The target was a DUF1876 domain-containing protein from Catellatospora.

Target sequence: MTALKHWTLNVTIAEQDERRTSAVAVLVDDKGRILQSQATALRAPVDSYVPAVGDELAAGRALTALGWHLQAQAETDLDRSRG

Starting binder sequence: KKLSFLSIETLAIKNFVEKLKEIARKAVEEGKPIPTDKELEKKLDETVEEVVKENADEDHEKEYIKEAKEVLREQFPNPLTLLEMLISIEKRKQ

Here is the predicted structure of the unmutated complex.
């Protein structure tokens, strides 16, 4: 029998103003452990205002940082298993 | 051709990750010491300055440097932890 686990991943995007979009990515594993990362995309006033681009960059950056965080957690857990 | 500020942020993030990967490779392959937190923050600042100078209009350089450093510090709140992960990965390749 294959053991299946379910984790949840939630990304919340805040368009704080026309220049700043932030994102928080939250992972909850099957044991209730929470990992979280945050990122920002900042637009210069002279650049074109396309809200979707800020959303995509902030979310993408937050997800990338969370991926690094999760892998760093795996390295920590491996060290502890070695005793 | 000049880049939008969002593209400058993206390029600076990419370049700093590449610098961390090269530092990790050297630490494993050449036995070089791991930089301190302060040395890594300085490398982050230098990466921002290099990318902005190469890609931004001169009129915006000071502002873009200040703002891109803010963005990158949030992206890399603990660059030493990321470097240590990259070193562990590099050791497994050896």
């Amino acid at each position: 029998m294959t053991a299946l686990k379910h984790w949840t991943l939630n990304v919340t995007i805040a368009e704080q103003d026309e220049r700043r979009t932030s994102a928080v990515a939250v992972l909850v594993d099957d044991k209730g452990r929470i990992l979280q990362s945050q990122a920002t995309a900042l637009r210069a006033p002279v650049d074109s205002y396309v809200p979707a681009v800020g959303d995509e960059l902030a979310a993408g950056r937050a997800l990338t940082a969370l991926g690094w965080h999760l892998q760093a957690q795996a390295e920590t857990d491996l060290d502890r298993s070695r005793g | 051709k000049k880049l939008s500020f969002l593209s400058i942020e993206t390029l600076a993030i990419k370049n700093f990750v590449e610098k961390l990967k090269e530092i990790a490779r050297k630490a494993v392959e050449e036995g070089k010491p791991i930089p301190t937190d302060k040395e890594l923050e300085k490398k982050l600042d230098e990466t921002v300055e290099e990318v902005v100078k190469e890609n931004a209009d001169e009129d915006h350089e000071k502002e873009y440097i200040k703002e891109a450093k803010e963005v990158l510090r949030e992206q890399f709140p603990n660059p030493l932890t990321l470097l240590e992960m990259l070193i562990s990965i590099e050791k497994r390749k050896q």

All structures and changes in binding described here were predicted by computer, and none was measured experimentally.

## Variant 1: Leu6 to Gln

Swapping Leu6 to Gln in the binder's first helix gave an about equally good predicted binder, so the starting design remained the parent. Leucine had rested against the target's Ala41, Leu42, Arg43 and Leu57, with a backbone hydrogen bond to Arg61. The more polar glutamine kept only the Arg43 and Leu57 contacts, while binder Val71 picked up target Leu42. Leucine's full reach therefore seemed dispensable.

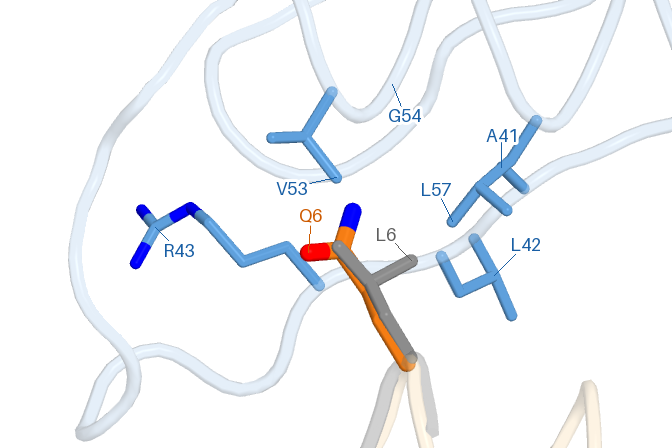
Binder Leu6 to Gln, with the old side chain in gray, the new one in orange and target residues, including Ala41, Leu42, Arg43 and Leu57, in blue. Here and below, any dashes link polar atoms that lie close in one sampled model; the text counts only contacts that most of the models share.

## Variant 2: Phe5 to Leu

Phe5 to Leu, also in the first helix, made a better predicted binder, which became the parent. Both residues lay against the target's Leu42 and Ala44 and formed a backbone hydrogen bond to Asp47. Farther off, binder Met85 gained contact with target Glu75. The smaller, more flexible leucine may have fitted this nonpolar patch more easily than a ring, though the unchanged local contacts left the reason uncertain.

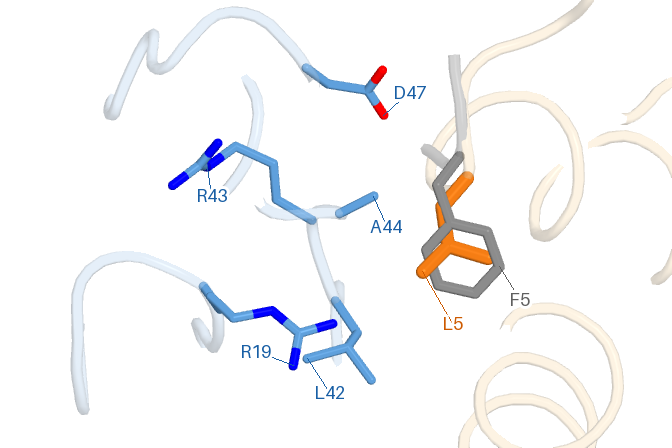
Binder Phe5 to Leu, beside target Leu42, Ala44 and Asp47.

## Variant 3: Glu9 to Tyr

The first-helix swap Glu9 to Tyr produced a far poorer predicted binder and was dropped. Glutamate had formed a salt bridge with target Arg61, and had both touched target Leu42 and hydrogen-bonded to its backbone. With tyrosine, the binder could not be placed reliably. A bulky, neutral ring probably could not stand in for a carboxylate that served both a positive side chain and the backbone.

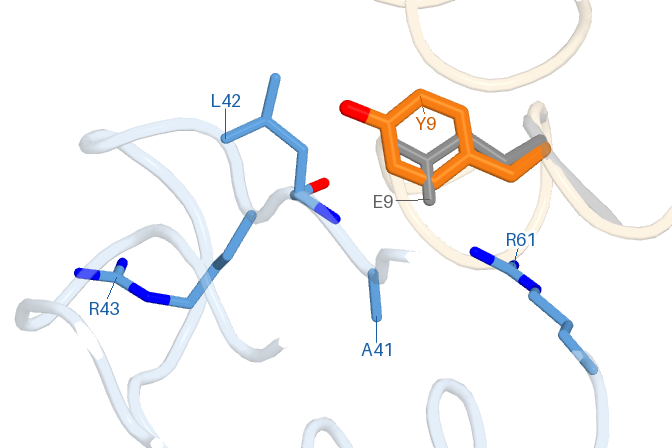
Binder Glu9 to Tyr, overlaid on the parent's pose near target Leu42 and Arg61.

## Variant 4: Glu67 to Asp and Glu74 to Val

Together, Glu67 to Asp and Glu74 to Val in the third helix yielded a better predicted binder, and both were carried forward. The shorter aspartate preserved the salt bridge to target Arg19 and the contact with Leu42. Valine gave up glutamate's hydrogen bonds to target Gln38 and Thr40 but still sat against Gln38 and Ala39, and binder Val71 now met target Leu42.

A compact nonpolar group may have suited this target strand, since hydrogen bonds do not always repay the cost of stripping water from a charge. Neither swap was tested alone, however, so the gain belonged to the pair.

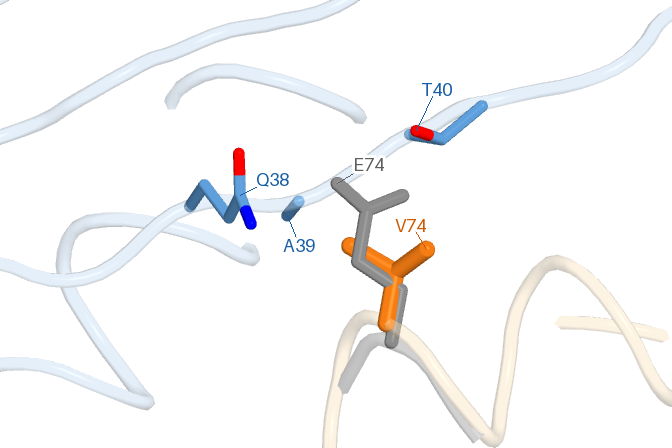
Binder Glu74 to Val, with target Gln38, Ala39 and Thr40.

## Variant 5: Ser4 to Ala

With Ser4 to Ala, in the loop before the first helix, the variant was neither a better nor a poorer predicted binder, and serine stayed. Serine had only grazed target Asp47, whereas alanine settled against it. A methyl group offers little to a charged residue, which may be why the closer contact brought no benefit.

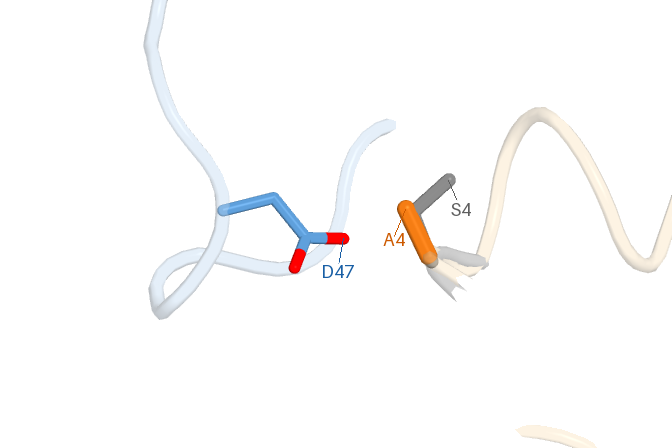
Binder Ser4 to Ala, next to target Asp47.

## Variant 6: Tyr64 to Glu and Asp67 to Glu

Combining Tyr64 to Glu with Asp67 to Glu in the third helix made a much poorer predicted binder, and neither was kept. In the parent, Tyr64 had covered target Ala44 while Asp67 paired with target Arg19 and touched Leu42. The variant had no dependable binding arrangement. Because glutamate at 67 had made those same contacts earlier, suspicion fell on putting a charge against nonpolar Ala44, although that swap was not isolated.

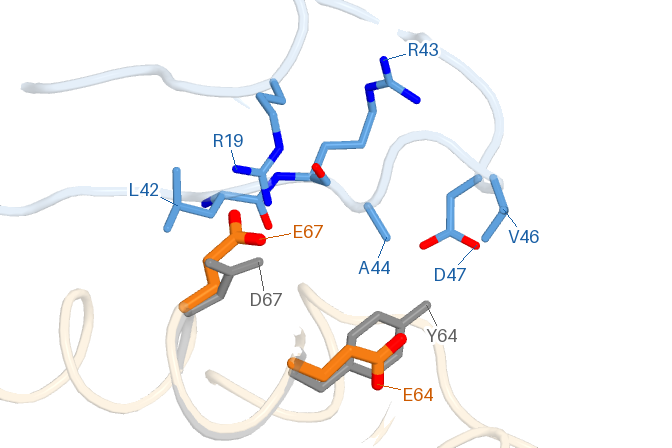
Binder Tyr64 to Glu and Asp67 to Glu, overlaid on the parent's pose near target Arg19, Leu42, Ala44 and Asp47.

## Variant 7: Tyr64 to Phe

Tyr64 to Phe resulted in a comparable predicted binder, leaving the parent in place. Phenylalanine leaned on target Ala44 as tyrosine had, suggesting that the hydroxyl added little. Elsewhere, binder Ser4 gained contact with target Asp47 and binder Ser88 hydrogen-bonded to target Glu75, with no evident net benefit.

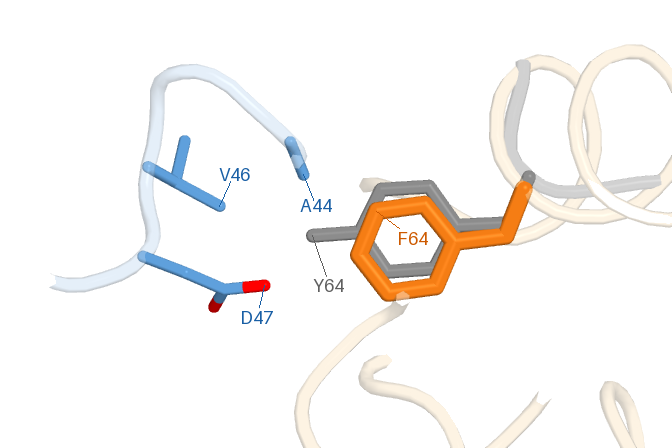
Binder Tyr64 to Phe, with target Ala44, Val46 and Asp47.

## Variant 8: Glu9 to Met and Tyr64 to Met

The variant carrying Glu9 to Met and Tyr64 to Met was a far poorer predicted binder and was set aside. Its position on the target was too uncertain to read contacts from. Methionine at 9 could not reproduce the salt bridge to target Arg61 and was ill suited to hydrogen-bonding with the Leu42 backbone, while at 64 it removed the ring over target Ala44. Losing Glu9 was a plausible cause, given variant 3, but either swap could have contributed.

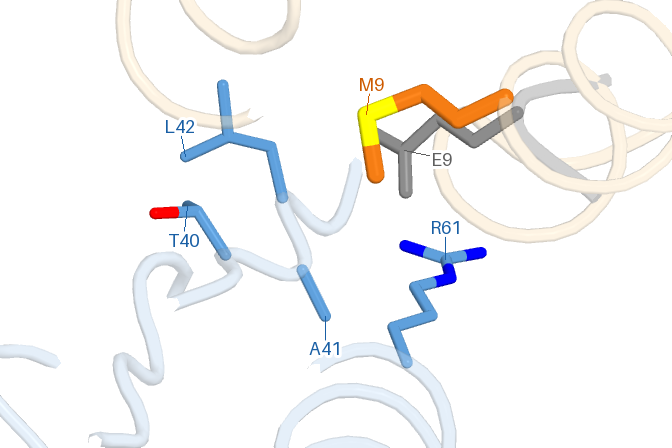
Binder Glu9 to Met, superimposed on the parent's pose beside target Leu42 and Arg61.

## Variant 9: Val71 to Ala and Gln75 to Glu

Val71 to Ala and Gln75 to Glu, both in the third helix, gave a much poorer predicted binder, so the parent stood. Val71 had touched target Leu42, and Gln75 had lain against target Arg61 and Trp68 while hydrogen-bonding to the Arg61 backbone. No trustworthy complex emerged for the variant. Alanine offers less nonpolar surface, and charged glutamate cannot donate a hydrogen bond to a backbone carbonyl as glutamine can. Either loss might have mattered.

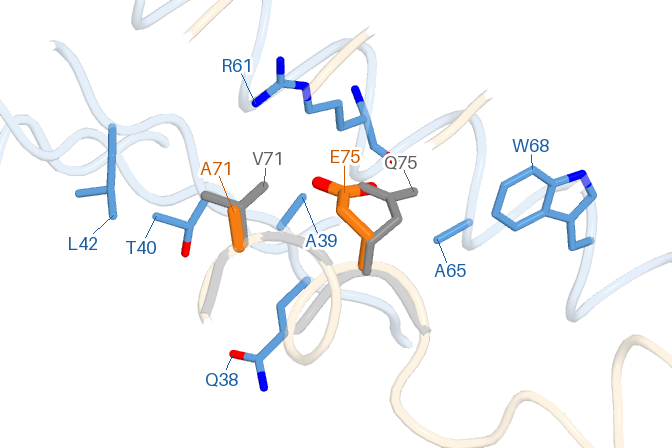
Binder Val71 to Ala and Gln75 to Glu, overlaid on the parent's pose with target Leu42, Arg61 and Trp68.

## Variant 10: Val71 to Pro and Arg92 to Pro

Swapping Val71 to Pro in the third helix and Arg92 to Pro in the fourth left a far poorer predicted binder, which was discarded. The swaps removed the side chains that had met target Leu42 and formed a salt bridge with target Glu75, respectively, and the binder could no longer be positioned with confidence. Proline lacks the backbone hydrogen that helices rely on, so damage to the fold may have added to the loss.

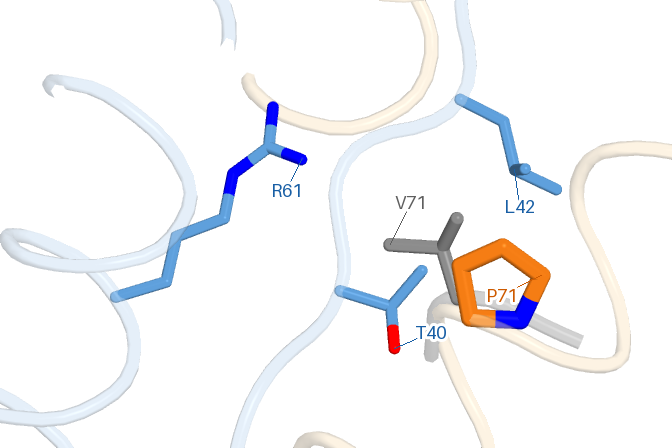
Binder Val71 to Pro, laid over the parent's pose near target Thr40, Leu42 and Arg61.

## Variant 11: Thr81 to Ile

Thr81 to Ile in the fourth helix made about as good a predicted binder as the parent and was not adopted. Threonine had brushed target Ala72, and isoleucine brushed both His69 and Ala72. Binder Ser88 also gained a hydrogen bond to target Glu75, and binder Arg92 met target Leu78. Position 81 was probably too peripheral to bury much of the added nonpolar surface.

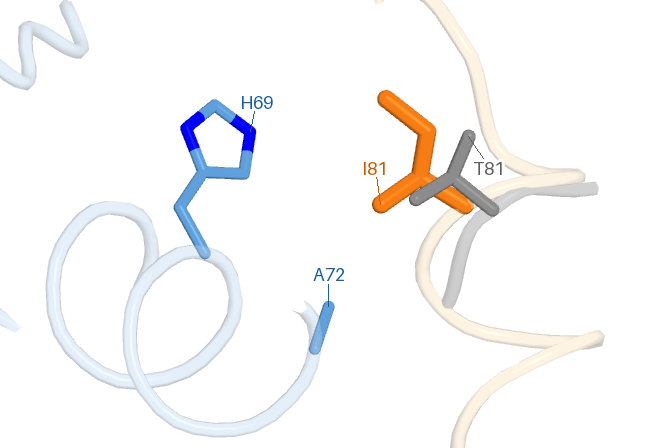
Binder Thr81 to Ile, beside target His69 and Ala72.

## Variant 12: Tyr64 to Trp

After Tyr64 to Trp, the design was a similarly good predicted binder, and tyrosine was retained. The larger ring rested on target Ala44 without finding another partner. Along with the phenylalanine result, this suggested that the site accepted aromatic rings of different sizes but did not reward extra bulk.

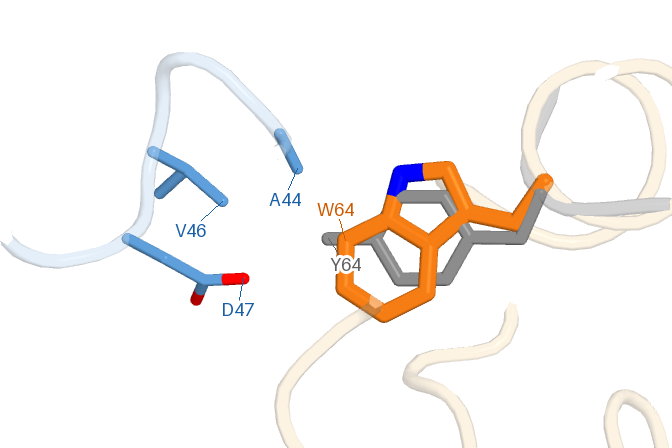
Binder Tyr64 to Trp, near target Ala44, Val46 and Asp47.

## Variant 13: Leu6 to Glu

Leu6 to Glu gave a predicted binder on a par with the parent, which kept its leucine. Glutamate lost touch with target Ala41 and Leu42 but held on to Arg43, Leu57 and the backbone hydrogen bond to Arg61. As with glutamine, its methylene groups may have supplied enough packing, and the nearby target arginines may have made the charge tolerable, although no salt bridge appeared.

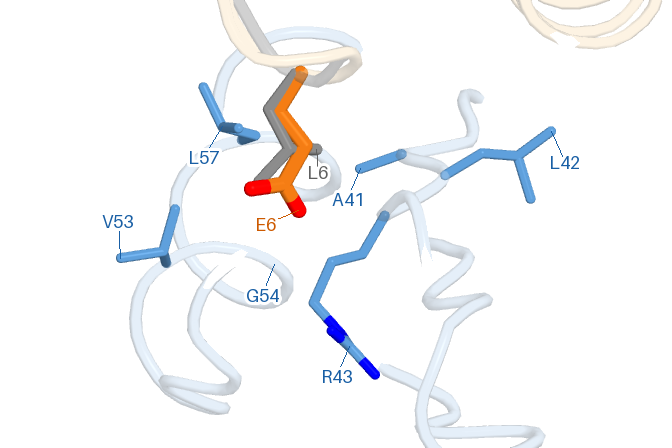
Binder Leu6 to Glu, among target Ala41, Leu42, Arg43 and Leu57.

## Variant 14: Glu63 to Met and Val74 to Ile

The third-helix pair Glu63 to Met and Val74 to Ile produced a roughly equivalent predicted binder and was not carried forward. Glu63 had made no lasting contact, and methionine only skimmed target Pro45. Isoleucine covered target Gln38 and Ala39 just as valine had. The added nonpolar surface apparently found little more to engage.

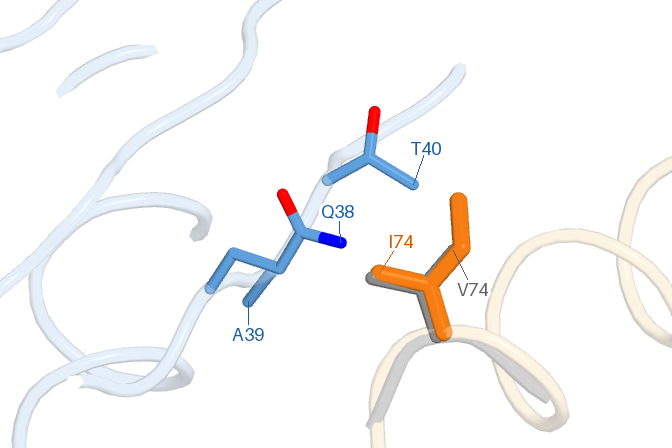
Binder Val74 to Ile, alongside target Gln38, Ala39 and Thr40.

## Variant 15: Gln75 to Tyr

On its own, Gln75 to Tyr made a far poorer predicted binder and was rejected. Tyrosine still touched target Arg61 and reached Ala65, but the hydrogen bond to the Arg61 backbone and the contact with Trp68 disappeared. A new contact between binder Arg92 and target Leu78 did not compensate. Glutamine's length and amide seemed to fit this target helix in a way that a rigid ring could not.

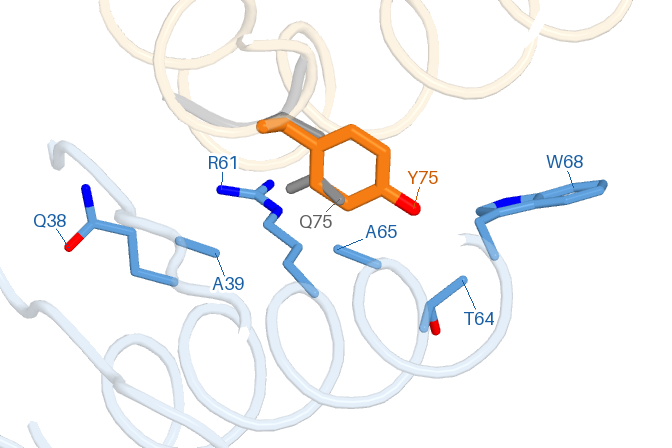
Binder Gln75 to Tyr, with target Arg61, Ala65 and Trp68.

## Variant 16: Leu5 to Phe

Leu5 to Phe, restoring the starting residue, gave a much poorer predicted binder, so leucine stayed. Phenylalanine kept the contacts with target Leu42, Ala44 and Asp47, but neighbouring binder Leu6 lost target Ala41 and Leu42 and its backbone hydrogen bond to Arg61.

The ring may have nudged the first helix out of place. Those losses were an incomplete explanation, however, since variant 1 had tolerated them and the starting design had held those contacts alongside Phe5. Still, both comparisons at position 5 favored leucine.

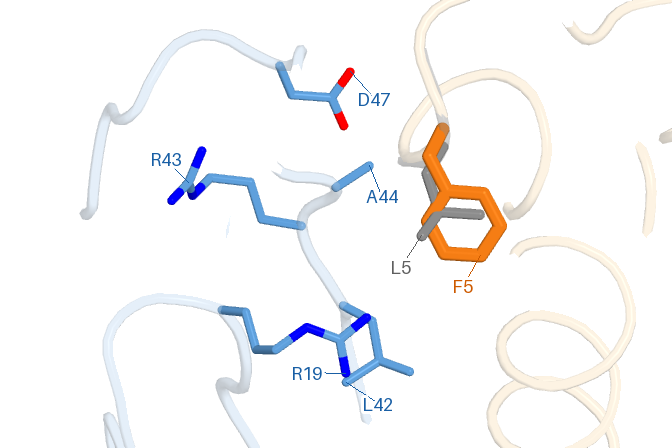
Binder Leu5 to Phe, near target Leu42, Ala44 and Asp47.

## The resulting design and what the predictions favored

The best design was variant 4, which carried Phe5 to Leu, Glu67 to Asp and Glu74 to Val. It was a far better predicted binder than the starting design, with a confidently modelled interface.

Final binder sequence: KKLSLLSIETLAIKNFVEKLKEIARKAVEEGKPIPTDKELEKKLDETVEEVVKENADEDHEKEYIKDAKEVLRVQFPNPLTLLEMLISIEKRKQ

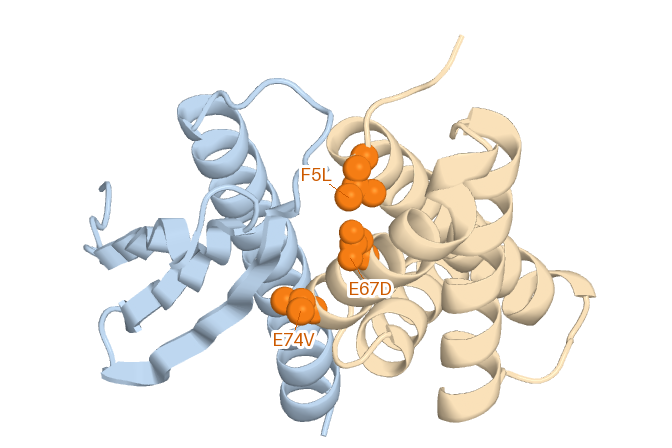
The whole final complex, with the target in pale blue, the binder in pale orange and the side chains changed from the start as orange spheres.

The predictions favored precise polar partners around target Arg61. Binder Glu9 supplied a carboxylate linking that arginine to the Leu42 backbone, and binder Gln75 supplied an amide for the Arg61 backbone beside Trp68. Every variant that altered either was a far poorer predicted binder.

Around target Leu42 and Ala44, they favored leucine over phenylalanine at binder position 5 and accepted Tyr, Phe or Trp at 64. Asp67 facing target Arg19 and Val74 on the target strand were favored as a pair. Binder positions 4, 6, 63 and 81 tolerated the swaps tried, without gain.

The modelled interface also included nonpolar binder residues Val17, Phe76 and Leu82 around target Trp68, and salt bridges from binder Glu70 to target Arg20 and binder Arg92 to target Glu75, though none was tested individually. The clearest things to avoid were tyrosine at binder position 9 or 75 and phenylalanine at 5. On the weaker evidence of paired swaps, the predictions also favored keeping a ring at 64, keeping valine at 71 and leaving proline out of the contacting helices.